Biochemist: One arginine on a strand of CmtR, a bacterial HTH-type transcriptional regulator, sits amid aspartates from our starting nanobody.

The target sequence is: MANQSIPLDRIFQALSDPTRRAVVERLTLGPASVSELARPFSMALPSFSQHLSVLEESGLVVSRKTGRVRTYALETETLAGAQDWLQLQRDKWTRRLDQLDNYLWQMKET

The starting nanobody is: EVQLVESGGGVVQPGGSLRLSCVASRIFDDVDAMAWYRQTPGNQRDWLATILSGGITIYADSVKGRFTVSRDNAKNTVYLQMNSLRPEDTALYYCRDKFDGYWGQGTLVTVSS

The two are predicted to dock like this:
């Protein structure tokens, strides 16, 4: 059965921006409000909120409103999916290099 | 803490339809992002669909066009409409709160003639 995964193109598009990557990095440390997430950046809050919308629409983050505060959290399964795909590509390439090394080693032994 | 209760599972013939429900025990200003999964014996849980707090939906390729997720915020309930059911859709179906990561207990769907 092929594993079902969240669309990678949405994930990588969301991660193509340095601001959005920094937000994801901050959320690895725990949930945060919009104002907490925006603090390191010198952009207007509406512009920053657009970044959060892109992240949420990609599935990388989720939000919950409690009272007047909207809190964002990392959605770890979505991020793990992108990580797994990248690791798979690296593993495939490493296997090819190991096979070549073994072949070259065998040629030396002969 | 959120408690999730799935319902609506049952036995249906191939080509049939079922609607699953997932009721969350806690009400917020928004319903959290919710996802549906399914599991067959001996396998990992497969992701099927997610509905974001704003209502945007994302589907796995295997169910796109056959399954539809929707939400009733007033009832704090998320639905999975399953159409054109096939025997391979037989599984235990779970909902999950994507903010806190809690799972429901699951509801069994059996597709057989």

Structural biologist: That is the target's Arg64, numbering each chain sequentially rather than by antibody convention. Every structure and binding outcome here is computed, not measured.

Biochemist: My swaps are always in the binder. Ala33 rests on target Val62, and Lys98 forms salt bridges with target Glu75 and Glu77. Is Ala33 to Gly with Lys98 to Glu a help, a hindrance, or neither?

Structural biologist: A predicted hindrance, with no reliable pose. Charge repulsion is plausible, though losing alanine's methyl may also matter.

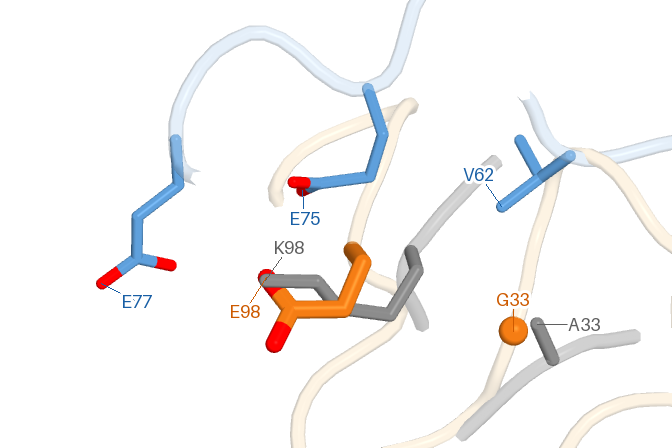
Lys98 to Glu and Ala33 to Gly are overlaid on the earlier pose, with old side chains gray, new ones orange, and target Val62, Glu75 and Glu77 blue. The close-ups each come from a single predicted structure, whose polar contacts are dashed; the text counts only contacts that most of the models share.

Biochemist: In CDR2, Gly54 has no steady contact and Ile56 touches target Glu57. Does Gly54 to Arg with Ile56 to Ser make association less stable?

Structural biologist: No, predicted association becomes far more stable, making this the current lead. Ser56 lacks a steady partner, but Arg54 salt-bridges target Glu56, hydrogen-bonds Tyr72 and lies against Arg70 despite their like charges. Binder Ser53 also bonds to Arg70. This network probably explains the gain.

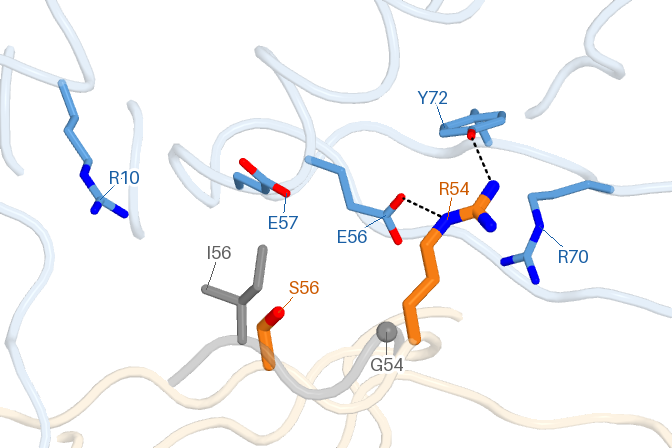
Gly54 to Arg and Ile56 to Ser appear with target Glu56, Glu57, Arg70 and Tyr72.

Biochemist: Asp30 touches target Arg64 and Thr66, Leu52 meets target Glu57, and Tyr59 grazes target Ser5. Is binding impaired by Asp30 to Leu, Leu52 to Ile and Tyr59 to His?

Structural biologist: Yes, predicted binding is badly impaired. Without a trustworthy pose, contacts cannot identify the cause.

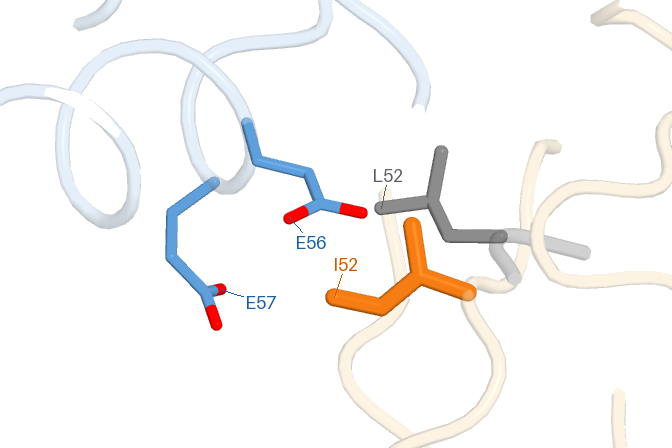
Leu52 to Ile appears with target Glu56 and Glu57.

Biochemist: Val31 brushes target Ser63 through Lys65, while Arg54 holds its network. Predict the consequence of Val31 to Thr with Arg54 to Tyr.

Structural biologist: Probably much weaker engagement. Thr31 hydrogen-bonds target Arg70, but Tyr54 finds no lasting partner and binder Ser53 loses its Arg70 bond. Those losses likely dominate.

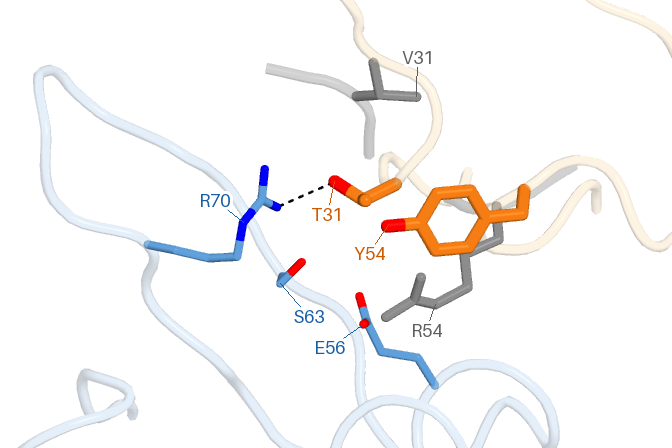
Arg54 to Tyr and Val31 to Thr appear with target Glu56, Ser63 and Arg70, the old binder overlaid on the new pose.

Biochemist: Leu52 adjoins target Glu57, and Arg54 pairs with target Glu56. Does binding rise after Leu52 to Phe with Arg54 to Asn?

Structural biologist: No, predicted binding falls sharply. Phe52 covers target Glu56, Glu57 and Gly59, and Asn54 hydrogen-bonds Glu57, apparently a poor substitute for arginine's charge and reach.

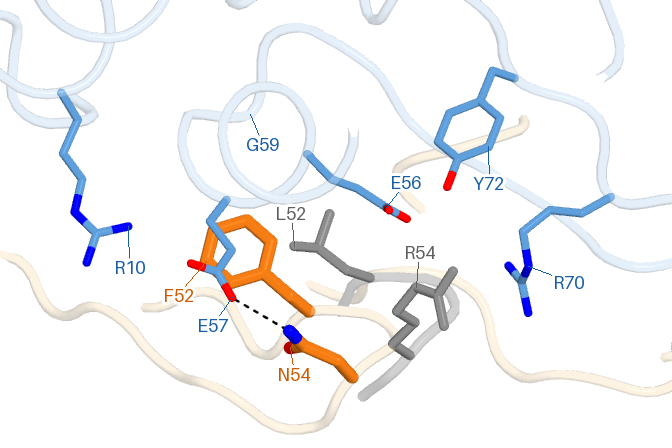
Leu52 to Phe and Arg54 to Asn appear with target Glu56, Glu57 and Gly59.

Biochemist: Thr57 has no steady contact, unlike Arg54 with its salt bridge. Could Arg54 to Ser with Thr57 to Tyr give a tighter hold?

Structural biologist: No, a looser hold is expected. Ser54 hydrogen-bonds target Glu57 and Tyr57 stays unengaged. Again, the missing arginine network seems responsible.

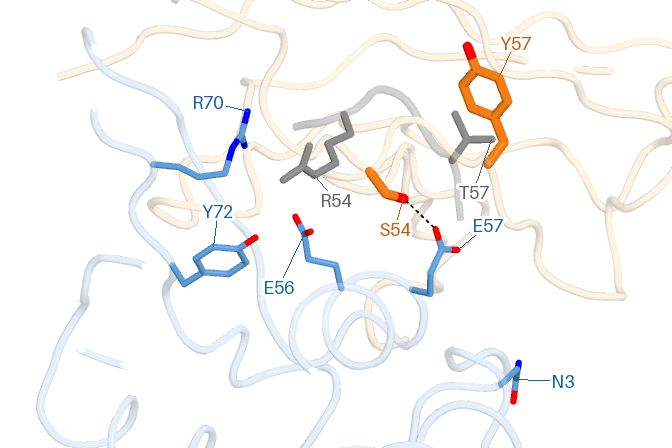
Arg54 to Ser and Thr57 to Tyr appear with target Glu56, Glu57 and Arg70.

Biochemist: Asp32 salt-bridges target Arg64, and Leu52 touches target Glu57. What is your verdict on Asp32 to Glu with Leu52 to Phe?

Structural biologist: A hindrance, as modelled. Glu32 keeps the bridge and Phe52 reaches target Gly59 and Val62, but binder Ser53 and Arg54 lose contacts with target Arg70. The ring may displace CDR2.

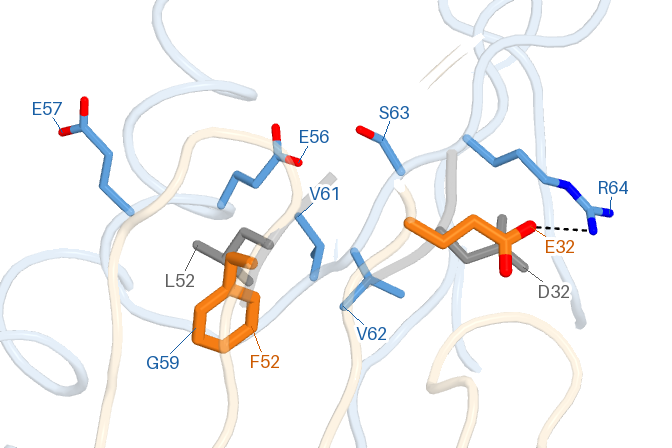
Leu52 to Phe and Asp32 to Glu appear with target Gly59, Val62 and Arg64.

Biochemist: Ile58 rests on target Ile6, and Leu52 still on Glu57. Does Leu52 to Met with Ile58 to Leu destabilize association?

Structural biologist: No, computed association becomes more stable, and this is now the current lead. Met52 spreads over target Glu56, Gly59 and Val62, Leu58 meets target Arg10, and Arg54 gains packing against Glu56. Flexible methionine may fit this surface better, though either swap could contribute.

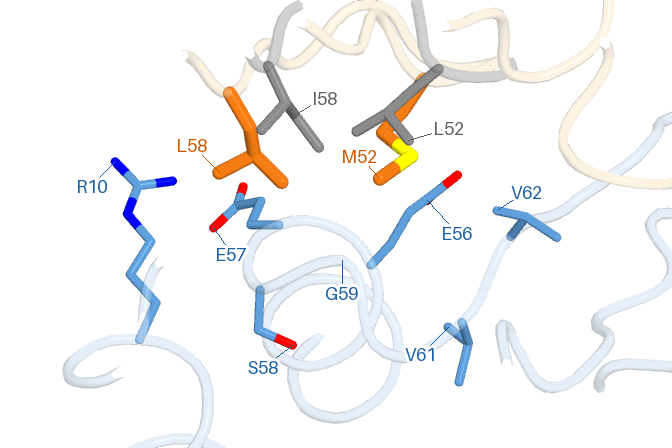
Ile58 to Leu and Leu52 to Met appear with target Arg10, Glu56, Gly59 and Val62.

Biochemist: Asp29 touches target Lys65, Ala33 meets target Val62, and Asp100 salt-bridges target Arg64. Is binding impaired by Asp29 to Tyr, Ala33 to Phe and Asp100 to Val?

Structural biologist: Yes, severely in the prediction, which leaves the pose uncertain. Crowding at Val62 or the deleted salt bridge could be responsible.

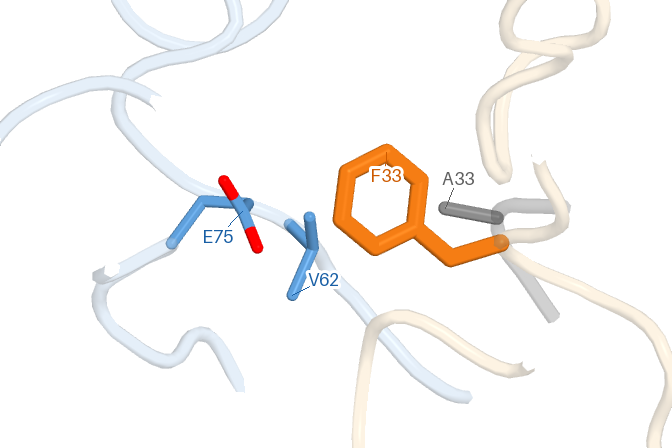
Ala33 to Phe appears with target Val62 and Glu75.

Biochemist: Phe28 leans on target Arg64, and Met52 on target Glu56, Gly59 and Val62. Predict the consequence of Phe28 to Ser with Met52 to Leu.

Structural biologist: Probably no real change in engagement, so the current lead stays. Ser28 disengages, Leu52 touches target Glu56 and Glu57, and binder Asp30 switches its salt bridge from target Arg70 to Arg64, perhaps compensating.

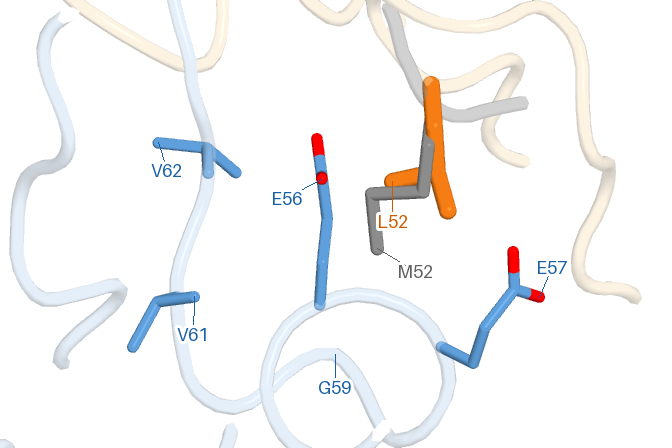
Met52 to Leu appears with target Glu56, Glu57, Gly59 and Val62.

Biochemist: Leu58 touches target Arg10, while Phe99 in CDR3 covers target Val62, Ser63, Arg64, Thr71 and Ala73. Does binding rise after Leu58 to Ile with Phe99 to Leu?

Structural biologist: No, computed binding falls steeply, and no dependable pose emerges. Earlier leads accommodate Ile58, so I suspect the lost aromatic ring.

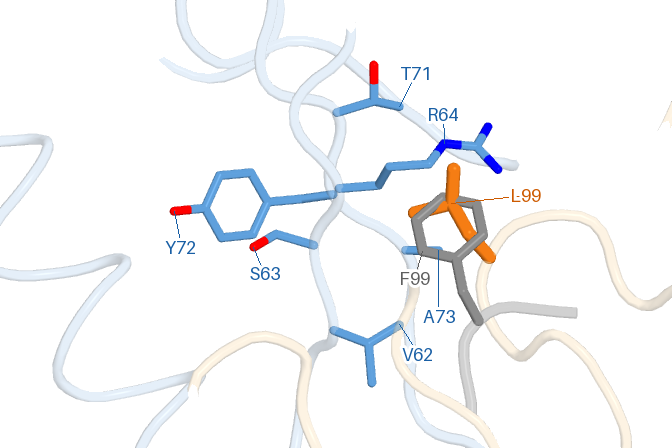
Phe99 to Leu appears with target Val62, Arg64, Thr71 and Ala73.

Biochemist: Phe99 covers those strands, Phe28 touches target Arg64, and Asp30 pairs with target Arg70. Could Phe28 to Ile, Asp30 to Glu and Phe99 to Trp tighten the hold?

Structural biologist: Yes, a tighter hold is predicted, and this mutant becomes the current lead. Ile28 has no steady contact, Glu30 keeps the bridge, and Trp99 extends the patch to target Tyr72. Binder Ser53 gains hydrogen bonds to target Ser63. The broader ring plausibly helps, although its effect isn't isolated.

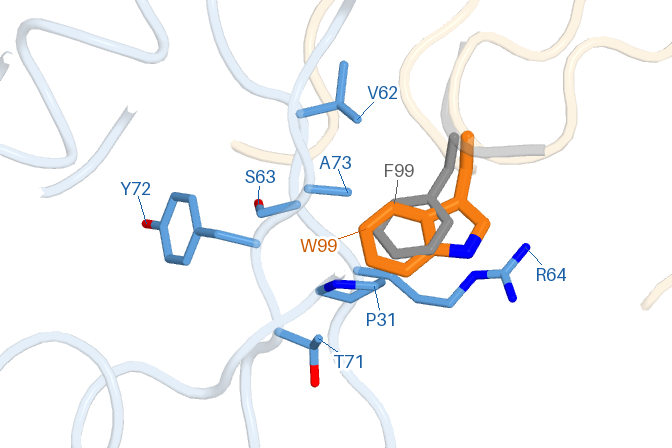
Phe99 to Trp appears with target Val62, Arg64, Tyr72 and Ala73.

Biochemist: Met52 now touches target Glu56 and Gly59, and Trp99 spans the strands. Your verdict on Met52 to Leu with Trp99 to Phe?

Structural biologist: A predicted hindrance. Leu52 keeps only target Glu56, and Phe99 misses target Tyr72. Since Leu52 appears in an earlier neutral mutant, the smaller ring is the likelier cause.

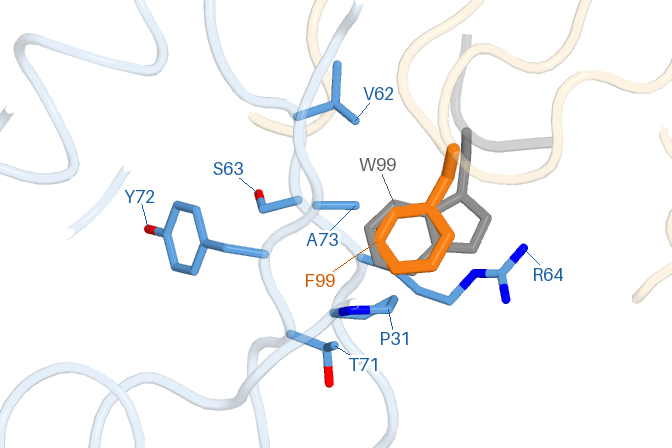
Trp99 to Phe appears with target Val62, Arg64, Tyr72 and Ala73.

Biochemist: With Met52 on that same patch and Leu58 on target Arg10, does Met52 to Leu with Leu58 to Phe make association less stable?

Structural biologist: Yes, modelled association is less stable. Both new residues reach target Glu57, but binder Ala33, Tyr37 and Arg54 lose packing. Added bulk may shift the nanobody.

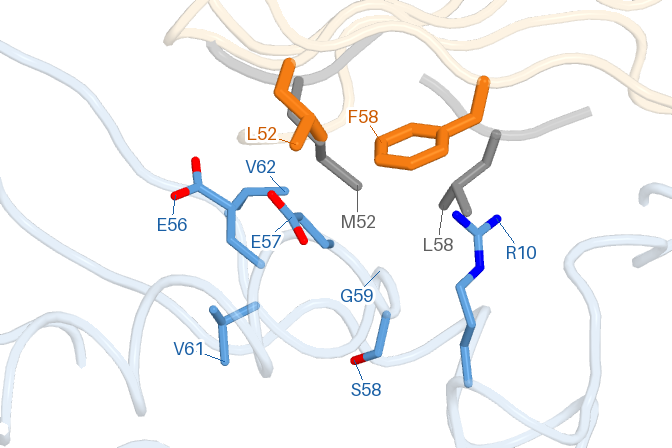
Leu58 to Phe and Met52 to Leu appear with target Arg10, Glu56 and Glu57.

Biochemist: Asp32 pairs with target Arg64, and Ser56 skims target Glu56 and Glu57. Is binding impaired by Asp32 to Phe with Ser56 to Gly?

Structural biologist: Yes, predicted binding is impaired. Gly56 lacks steady contact, and Phe32 touches Arg64 without balancing its charge. Binder Glu30 also loses its bridge to target Arg70, so lost charge pairing probably matters.

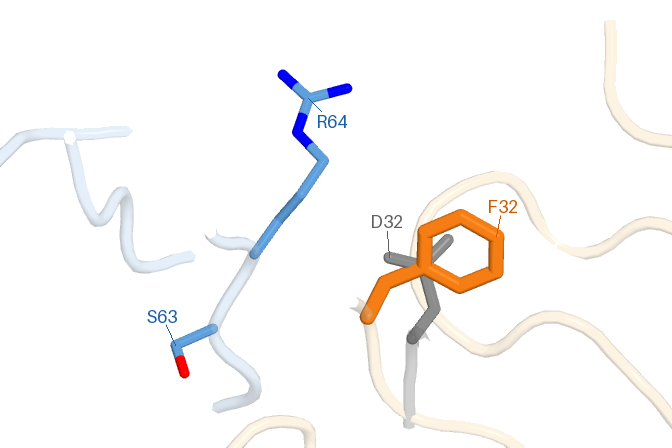
Asp32 to Phe appears with target Ser63 and Arg64.

Biochemist: Arg54 now hydrogen-bonds the target's Ser53 and Tyr72 and lies against its Glu56 and Arg70. Leu58 touches target Arg10. What do you expect from Arg54 to Phe with Leu58 to Phe?

Structural biologist: Probably far weaker engagement, with no convincing pose. Phenylalanine cannot supply arginine's hydrogen bonds, which may explain much of it.

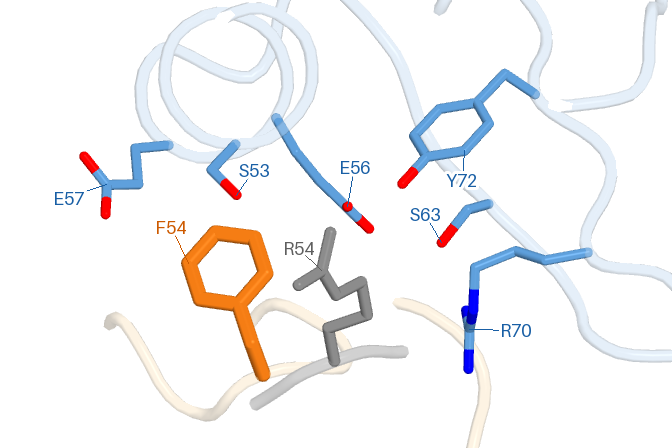
Arg54 to Phe appears with target Ser53, Glu56, Arg70 and Tyr72.

Biochemist: Arg26 sits near target Arg64, and binder Ser53 bonds to target Glu56 and Ser63 beside Arg54's network. Does binding rise after Arg26 to Glu, Ser53 to Gly and Arg54 to Glu?

Structural biologist: No, predicted binding drops greatly, and the pose is unresolved. Lost hydrogen bonds and repulsion from target Glu56 could outweigh any relief near Arg64.

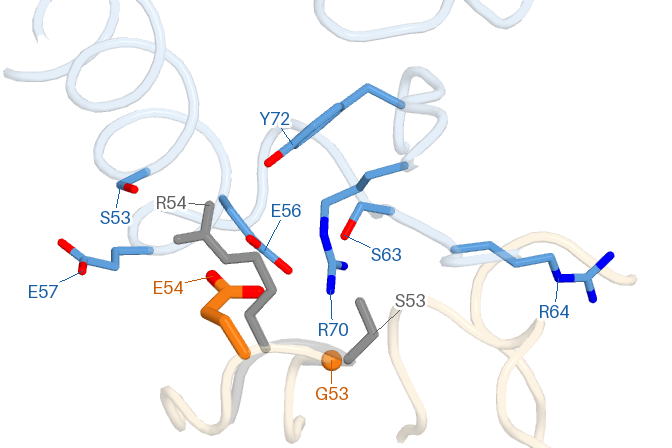
Arg54 to Glu and Ser53 to Gly are overlaid on the earlier pose, with target Glu56, Ser63 and Arg70.

Biochemist: Binder Ser53 has those same bonds, and Ala33 touches target Val62. Could Ala33 to Asn with Ser53 to Gln give a tighter hold?

Structural biologist: No, the computed hold is looser. Asn33 keeps Val62 and bonds to target Glu56, while Gln53 bonds to target Arg70 and the Lys65 backbone. But binder Glu30 loses its salt bridge and Met52 leaves target Gly59, suggesting the longer side chains disturb their neighbors.

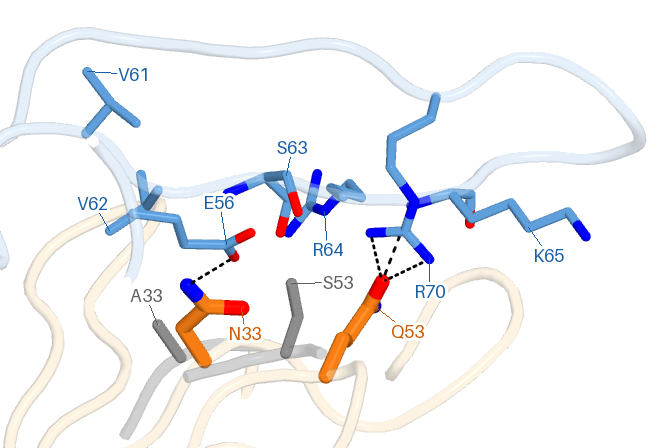
Ser53 to Gln and Ala33 to Asn appear with target Glu56, Val62, Lys65 and Arg70.

Biochemist: Which design comes out best overall?

Structural biologist: The current lead, carrying Ile28, Glu30, Met52, Arg54, Ser56, Leu58 and Trp99. It is predicted to bind far better than the start, with a confidently modelled interface.

Its sequence is: EVQLVESGGGVVQPGGSLRLSCVASRIIDEVDAMAWYRQTPGNQRDWLATIMSRGSTLYADSVKGRFTVSRDNAKNTVYLQMNSLRPEDTALYYCRDKWDGYWGQGTLVTVSS

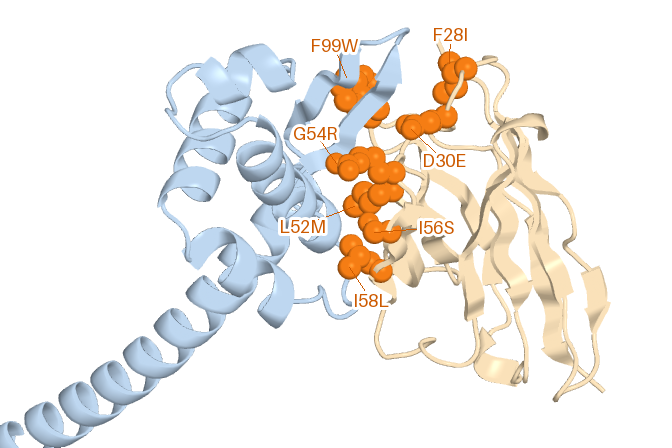
The final complex shows the target in pale blue and the binder in pale orange, with changed side chains as orange spheres.

Biochemist: So what does this target want from a binder?

Structural biologist: The predictions favor arginine at binder position 54, reaching target Glu56, Arg70 and Tyr72, and a broad aromatic at 99 across the strands. They favor matched charges: acids at 32 and 100 for target Arg64, an acid at 30 for target Arg70, and bases at 96 and 98 for the target's Glu75 and Glu77 patch. Around these, they prefer small Ala33 and Ser53 in the binder, with Met52 and Leu58 for packing.

They disfavor replacing Arg54, shrinking 99, removing charge partners, or putting rings at 33, 52 or 58. Because every mutant combines swaps, each single-position preference remains an inference.